The target was excisionase, with the sequence MTEVEKTAQQEFDEIYITSSEIGQELGVCRATLVNARRRGLLPDPIIVNGAQIFIWKRDVVRPYLDAWRIMLQARRGELV

The starting antibody Fv, numbered sequentially along each chain, was VH: EVQLQESGPSLVKPSQTLSLTCSVTGDSITSGFWSWIRKFPGNKLEYMGYIFQDGFTIYHPSLKSRISITRDTSKNQHYLQLSSVTTEDTATYYCANFFGGYWGEGTLVTVSA VL: DIVLTQSPATLSVTPGDSVSLSCRASQSVSNLLHWYQQKSHESPRLLIKYATTRASGIPSRFSGSGSGTDFTLSINSVETEDFGMYFCQQLLSPHLTFGGGTKLEIK

This is the structural model for those sequences.
Amino acid sequence: MTEVEKTAQQEFDEIYITSSEIGQELGVCRATLVNARRRGLLPDPIIVNGAQIFIWKRDVVRPYLDAWRIMLQARRGELV
Amino acid sequence: EVQLQESGPSLVKPSQTLSLTCSVTGDSITSGFWSWIRKFPGNKLEYMGYIFQDGFTIYHPSLKSRISITRDTSKNQHYLQLSSVTTEDTATYYCANFFGGYWGEGTLVTVSA
Amino acid sequence: DIVLTQSPATLSVTPGDSVSLSCRASQSVSNLLHWYQQKSHESPRLLIKYATTRASGIPSRFSGSGSGTDFTLSINSVETEDFGMYFCQQLLSPHLTFGGGTKLEIK
Repeated sequence: MTEVEKTAQQEFDEIYITSSEIGQELGVCRATLVNARRRGLLPDPIIVNGAQIFIWKRDVVRPYLDAWRIMLQARRGELV
Repeated sequence: EVQLQESGPSLVKPSQTLSLTCSVTGDSITSGFWSWIRKFPGNKLEYMGYIFQDGFTIYHPSLKSRISITRDTSKNQHYLQLSSVTTEDTATYYCANFFGGYWGEGTLVTVSA
Repeated sequence: DIVLTQSPATLSVTPGDSVSLSCRASQSVSNLLHWYQQKSHESPRLLIKYATTRASGIPSRFSGSGSGTDFTLSINSVETEDFGMYFCQQLLSPHLTFGGGTKLEIK
């Protein structure tokens, strides 16, 4: 039996994450995400020409998202 | 390639402040998150604390009254200060990136009268 | 703080054996758990990130499994260079913690 072939969308979703998904994951708005990028909390994105869309490889950005999550927790006073 | 190197005294007297430097090459310290970890003689690791790109720090609760992690971006270095040391602070001290992929060689610091 | 309990404390094996090392968390850490190796006189080396993903350059004989509270590091066919200490580390809590370690030694 042949393995079910993944769609192009499934392949994309496994490798890449968008600013929108990051915002949803961390519970932050667009302005906060833009500011975080300027502050170096995220690595440089891949830019999709003509669409003004920023994406990252998941494996590259994941450690940054974890550090950012931890910092948000600590700044909100959830860290004792 | 990113490389980290610890430096500082190998012997510190009780009640003094332990001061260590981590020198980073191959990347800017403002583009990452940097940590201090120590290993005690019994092979137990303790995550002491870490510093974010904007200078925000998080410290282990047991150390937060005695620890300071700072940086000098012009020298591409970050620093550990641990005040009021006792013999229980004898350990090998490592600097590392937060992600865990890069570690310094470690430096043994002995606290003894 | 999240406590990570590693077992066994010491594991004595012959090269070629396959082994499993356990790490148990005091509360769920999801997949936010790393494994490190530390050989004598060396710095720690990241082996497995996010419970299951081998770090760059790590041989395929190392694998990780588990999520939540129970995690396993497996070494298929231990080689002589694999002897040393193994530590798990969680990154769910801002207060990052390590397990107490498992010593892998030659029988």

All structures and effects described here were computed, and none was measured by experiment.

The first mutant was heavy Q53Y + heavy F98W + light Y50E. Gln53 (CDR-H2) had hydrogen-bonded to the backbone of target Gly40, Phe98 (CDR-H3) had rested on target Ala67 and Ile70, and Tyr50 (CDR-L2) had met target Arg62 and hydrogen-bonded to Asp66. Built from the starting design, it was predicted to be the weaker binder. Both hydrogen bonds disappeared, Trp98 missed Ile70, and Glu50 brought negative charge close to Asp66. Repulsion probably contributed, though the edits were not separated.

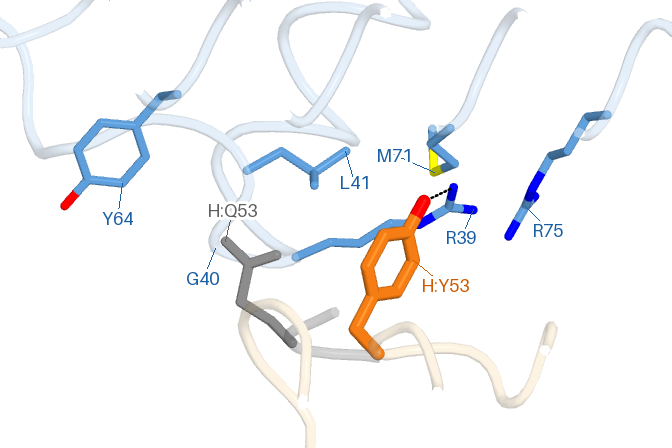
Heavy Q53Y near target Arg39, Gly40, Leu41 and Met71, with the old side chain gray, the new one orange and target residues blue. Each close-up shows one of several predicted models, with close polar atoms joined by dashes; a bond that most other predictions lack is treated as absent in the text.

Next came heavy F52M + F56I, in CDR-H2. Phe52 had touched target Ala67 and Met71, while Phe56 had covered target Met71, Ala74 and Arg75. Basically, the pair pushed predicted binding sharply downward. No reliable pose emerged, so I could only suspect that removing both rings from around Met71 was too disruptive.

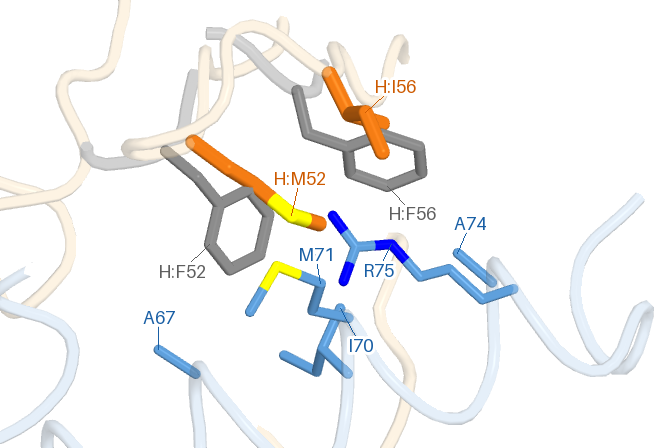
Heavy F52M + F56I near target Ala67, Met71, Ala74 and Arg75.

Heavy F56T + light L92Y replaced the same Phe56 along with Leu92 (CDR-L3), whose backbone hydrogen-bonded to target Arg69. Computed for this mutant: weaker binding. Tyr92 kept the backbone bond. Thr56 hydrogen-bonded to target Arg75 but gave up Met71 and Ala74, perhaps a poor exchange.

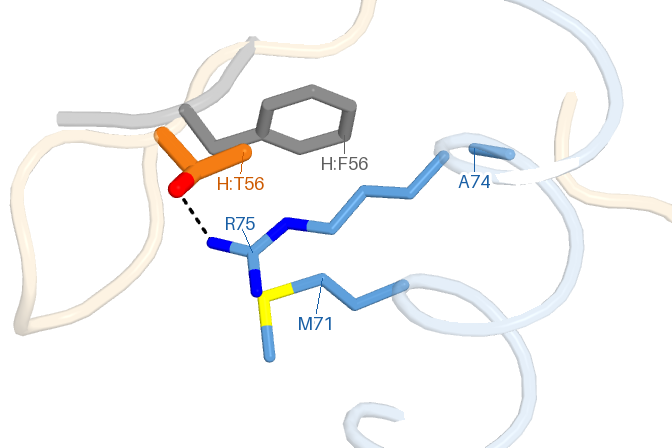
Heavy F56T near target Met71, Ala74 and Arg75.

Light L92Y + L96F paired that Leu92 edit with one at Leu96, which had only grazed target Ile70. This mutant was also the weaker binder in the prediction. The Arg69 bond survived and Phe96 settled against Ile70, while heavy Ile58 lost target Ala74. The contacts offered no clear explanation.

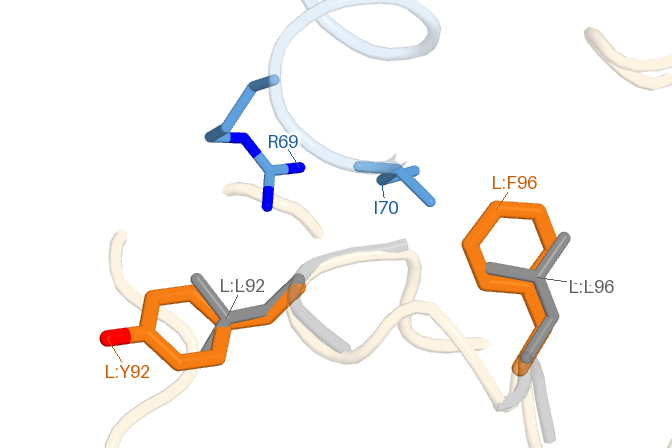
Light L92Y + L96F near target Arg69 and Ile70.

Heavy F52Y + light L92G + light H95V altered the ring against target Ala67 and Met71, the residue bonded to target Arg69, and a CDR-L3 histidine touching target Leu79. Together they pushed expected binding downward. The complex could not be placed with confidence, which left the cause open.

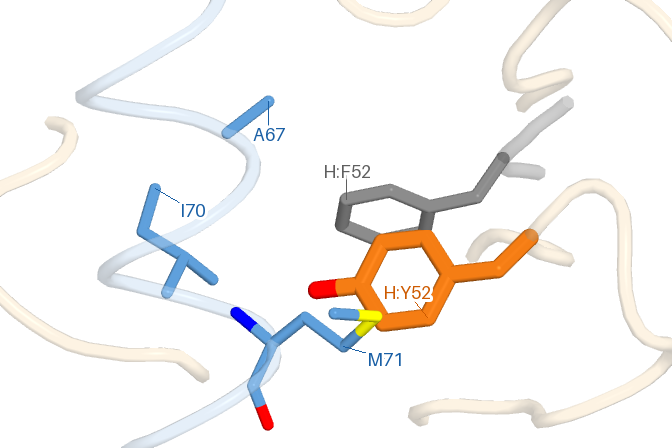
Heavy F52Y near target Ala67, Ile70 and Met71.

In heavy Q53A + light L91F + light S93G, Gln53 had contacted target Gly40 and Leu41, Leu91 (CDR-L3) had leaned on target Asp66 with its backbone bonded to Arg69, and Ser93 had brushed target Ile70. The computation gave tighter binding, and all three edits were carried into a new incumbent. Ala53 still touched Gly40 without the hydrogen bond, Phe91 preserved both of leucine's interactions, and Gly93 made no lasting contact. Heavy Phe52 gained target Leu41 and heavy Ile58 gained Ile70, while light Pro94 lost Ile70 and Gln73. The interface may have seated better overall, but no single edit could be credited.

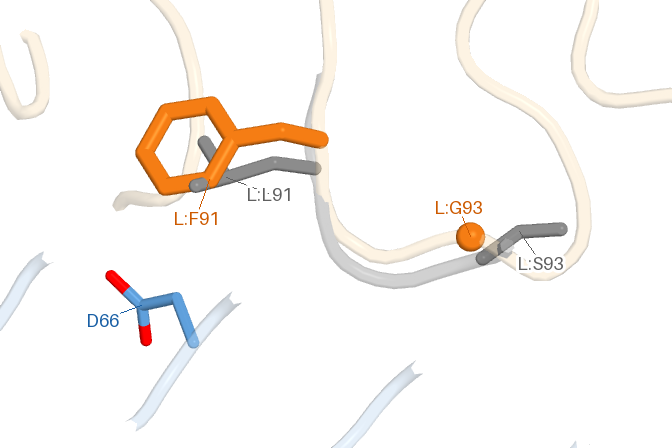
Light L91F + S93G near target Asp66.

Heavy F52I + D54E changed Phe52, now against target Leu41, Ala67 and Met71, and its CDR-H2 neighbour Asp54, salt-bridged to target Arg39 and Arg75. Against the incumbent, this was modelled as the weaker binder. Ile52 retained only Met71, and Glu54 bridged only to Arg39. The cost may have come from losing those contacts with nothing gained elsewhere.

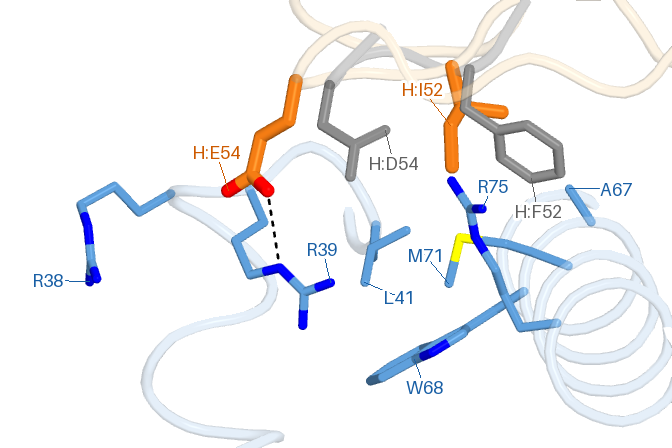
Heavy F52I + D54E near target Arg39, Leu41, Met71 and Arg75.

Heavy F52N + F98Y changed Phe52 together with the CDR-H3 ring on target Ala67 and Ile70. The edits drove predicted binding far downward. Asn52 kept only target Leu41, and Tyr98 only Ala67. Both added polar groups beside a largely nonpolar surface, where shedding water probably went unrewarded.

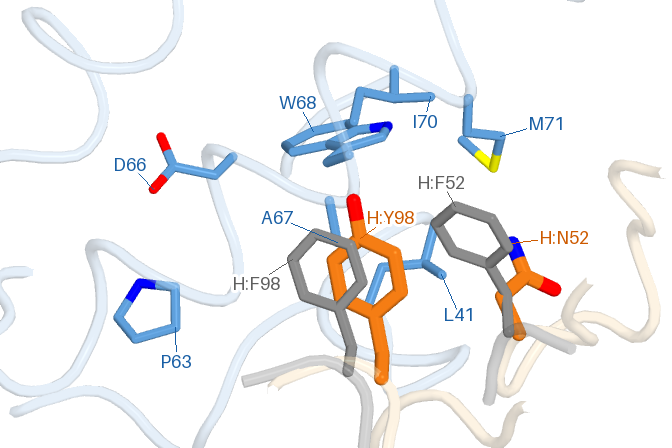
Heavy F52N + F98Y near target Leu41, Ala67, Ile70 and Met71.

Heavy F56D + light H95Y replaced the ring over target Met71, Ala74 and Arg75, and a histidine that no longer had a steady partner. Computed binding was essentially unaltered, so the incumbent stayed. Asp56 took over the Arg75 salt bridge from heavy Asp54, and Tyr95 just reached Ala74. New hydrogen bonds, from the backbones of heavy Ser31 and Thr57 to target Tyr64 and Arg75 respectively, may have helped offset the missing ring.

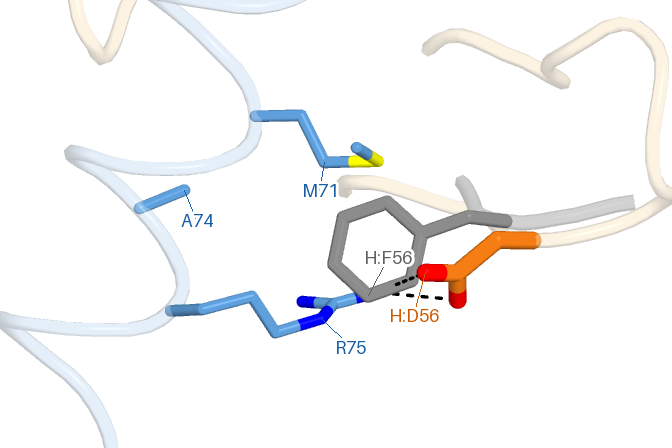
Heavy F56D near target Met71, Ala74 and Arg75.

Heavy F33M + light Y50H changed Phe33 (CDR-H1), which lay against target Leu41, Tyr64 and Ala67, and the tyrosine facing target Arg62 and Asp66. The mutant was predicted to be neither stronger nor weaker. His50 preserved the Arg62 contact and the Asp66 hydrogen bond. Met33 held only Ala67, and the contacts did not explain why that loss was tolerated.

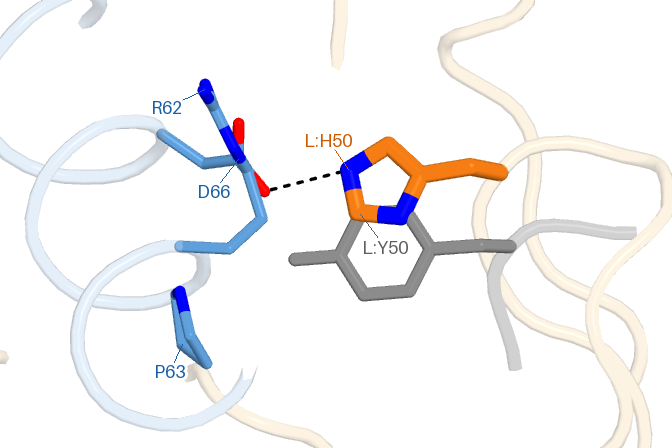
Light Y50H near target Arg62, Pro63 and Asp66.

Heavy G32N + light Y50W combined another replacement of that tyrosine with one at Gly32 (CDR-H1), which had skimmed target Gly40 and Tyr64. Basically, this moved modelled binding nowhere. Asn32 remained marginal, and heavy Asp54 lost its bridge to target Arg75. Trp50 kept target Arg62 and the Asp66 bond and added Pro63, suggesting that different rings could serve here if they could donate a hydrogen bond.

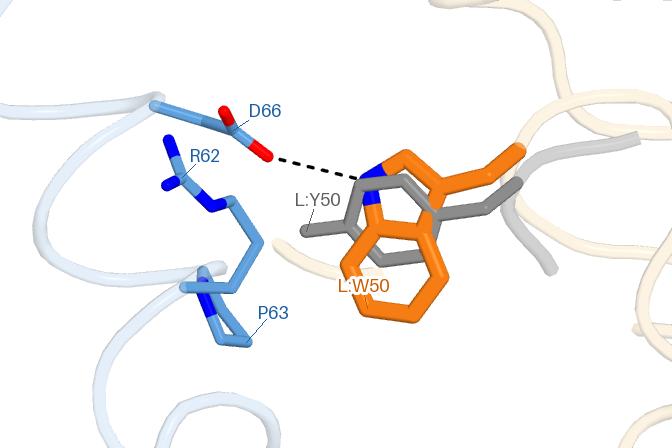
Light Y50W near target Arg62, Pro63 and Asp66.

Heavy F52A + light L92Y returned to the ring on target Leu41, Ala67 and Met71 and the leucine bonded to target Arg69. Computed for this pair: tighter binding, making it the incumbent. Ala52 touched only Met71, but heavy Phe33 gained target Trp68 and Met71, and heavy Ser31 hydrogen-bonded to target Tyr64. That apparently outweighed losses at target Arg75, Ala74 and Ile70. Tyr92 kept the backbone bond and had featured in weaker mutants, so I suspected that alanine, unlike the larger replacements, made room for Phe33 to sit deeper.

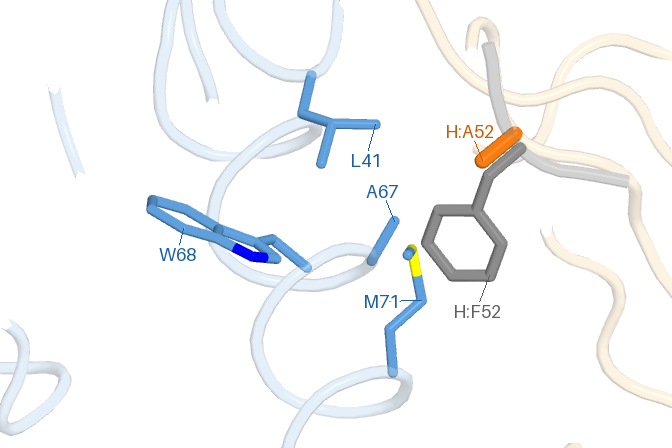
Heavy F52A near target Leu41, Ala67, Trp68 and Met71.

Heavy S31D + heavy F33E + light G93V altered the serine bonded to target Tyr64, the ring now nestled among target Leu41, Tyr64, Ala67, Trp68 and Met71, and a glycine barely reaching target Ile70. This was predicted to be a much weaker binder. There was no trustworthy pose, but a carboxylate in the hydrophobic site of Phe33 was a plausible cause.

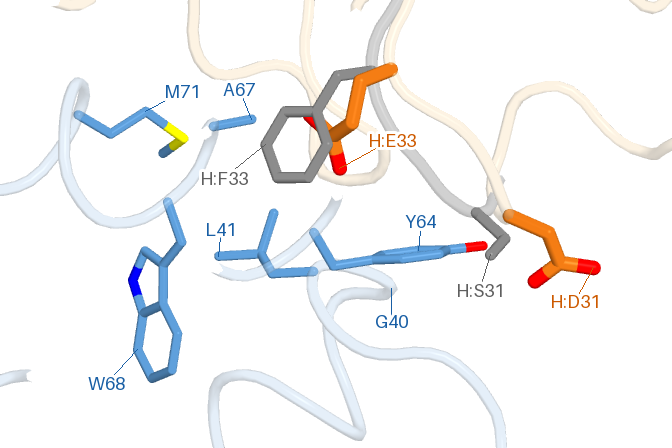
Heavy S31D + F33E laid onto the incumbent's pose, near target Gly40, Leu41, Tyr64, Trp68 and Met71.

Heavy A53E + F98M + F99Q replaced the alanine on target Gly40 and the CDR-H3 rings, Phe98 on target Asp66, Ala67 and Ile70 and Phe99 on target Pro63. These edits sent expected binding steeply downward. The pose was again uncertain, although flexible side chains may have been poor substitutes for flat rings along the helix.

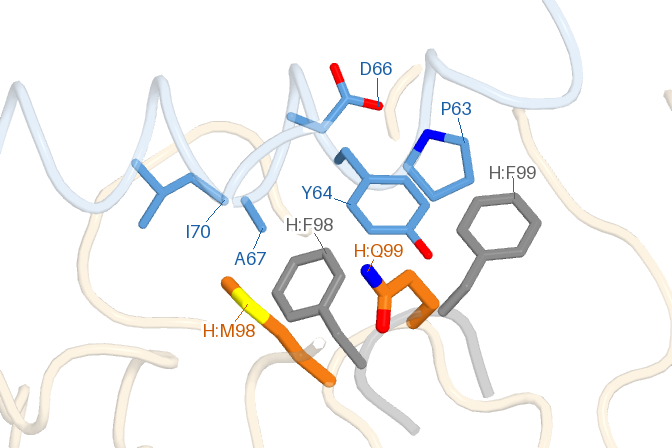
Heavy F98M + F99Q near target Pro63, Asp66, Ala67 and Ile70.

Heavy F33S + F98N changed the rings that both met target Ala67, one from CDR-H1 and one from CDR-H3. The calculation gave far weaker binding. Ser33 scarcely reached Ala67, and Asn98 touched only target Pro63. Heavy Gly32 lost a backbone bond to target Gly40, and heavy Ala52 and Ile58 lost target Met71. Small polar residues probably left the hydrophobic centre unfilled.

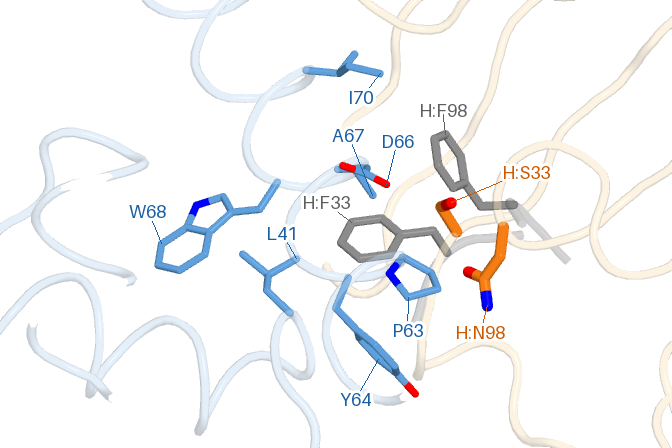
Heavy F33S + F98N near target Leu41, Pro63, Ala67, Trp68 and Ile70.

Heavy S31L + light Y92I replaced the serine hydrogen-bonded to target Tyr64 and the tyrosine whose backbone held target Arg69. This mutant was the stronger predicted binder and became the incumbent. Ile92 kept the backbone bond, while Leu31 exchanged its hydrogen bond for packing against target Gly40, Pro43 and Tyr64. Filling this spot between loop and helix was the likelier benefit, though neither edit was tested alone.

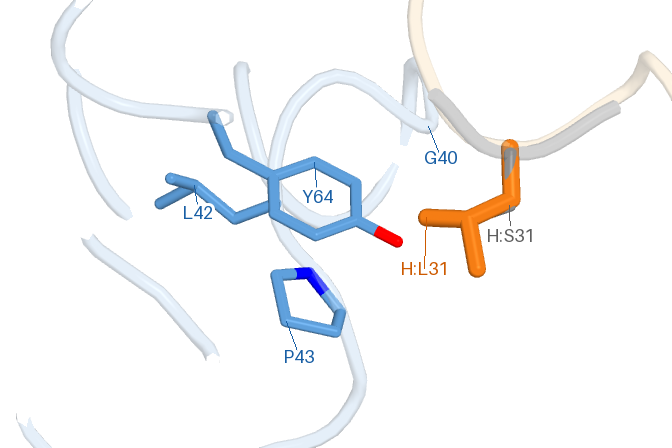
Heavy S31L near target Gly40, Leu42, Pro43 and Tyr64.

That mutant was the best overall, predicted to bind far better than the start and with a confidently modelled interface. It carried heavy S31L + F52A + Q53A and light L91F + L92I + S93G, giving VH: EVQLQESGPSLVKPSQTLSLTCSVTGDSITLGFWSWIRKFPGNKLEYMGYIAADGFTIYHPSLKSRISITRDTSKNQHYLQLSSVTTEDTATYYCANFFGGYWGEGTLVTVSA VL: DIVLTQSPATLSVTPGDSVSLSCRASQSVSNLLHWYQQKSHESPRLLIKYATTRASGIPSRFSGSGSGTDFTLSINSVETEDFGMYFCQQFIGPHLTFGGGTKLEIK

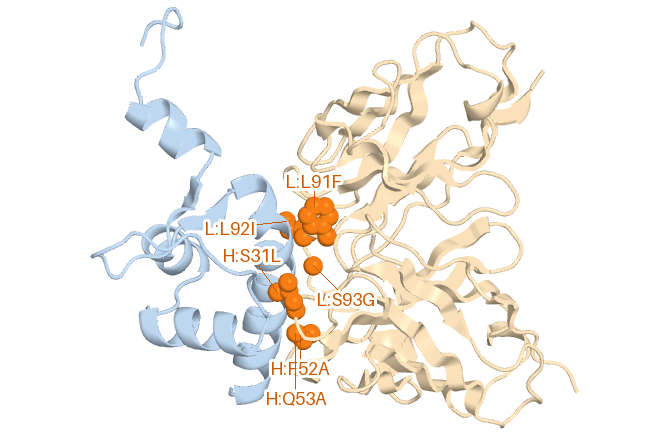
The final complex, with the target pale blue, the binder pale orange and side chains that differ from the start as orange spheres.

The predictions favored hydrophobic coverage of the target's Gly40 to Pro43 loop and the helical face from Pro63 to Met71. On the heavy chain, that meant leucine at 31 against target Pro43 and Tyr64, phenylalanine at 33 against Leu41, Tyr64, Ala67 and Trp68, and phenylalanines at 98 and 99 over Ala67 and Pro63. Alanines suited heavy 52 and 53, at least in the combinations tried. Heavy Phe56 covered target Met71 and Arg75, though a salt-bridging aspartate was tolerated in one mutant.

Polar contacts completed the favored interface. Heavy Asp54 paired with target Arg39, heavy Gly32 bonded to the backbone of target Gly40, and light 50 suited a ring able to hydrogen-bond to target Asp66. Light 91 and 92 held target Arg69 through their backbones, leaving some freedom in the side chains. The predictions argued against acidic or small polar residues at heavy 33, replacing heavy Phe98, mid-sized or polar substitutes at heavy 52, and negative charge beside target Asp66, although each of these was only seen alongside other edits.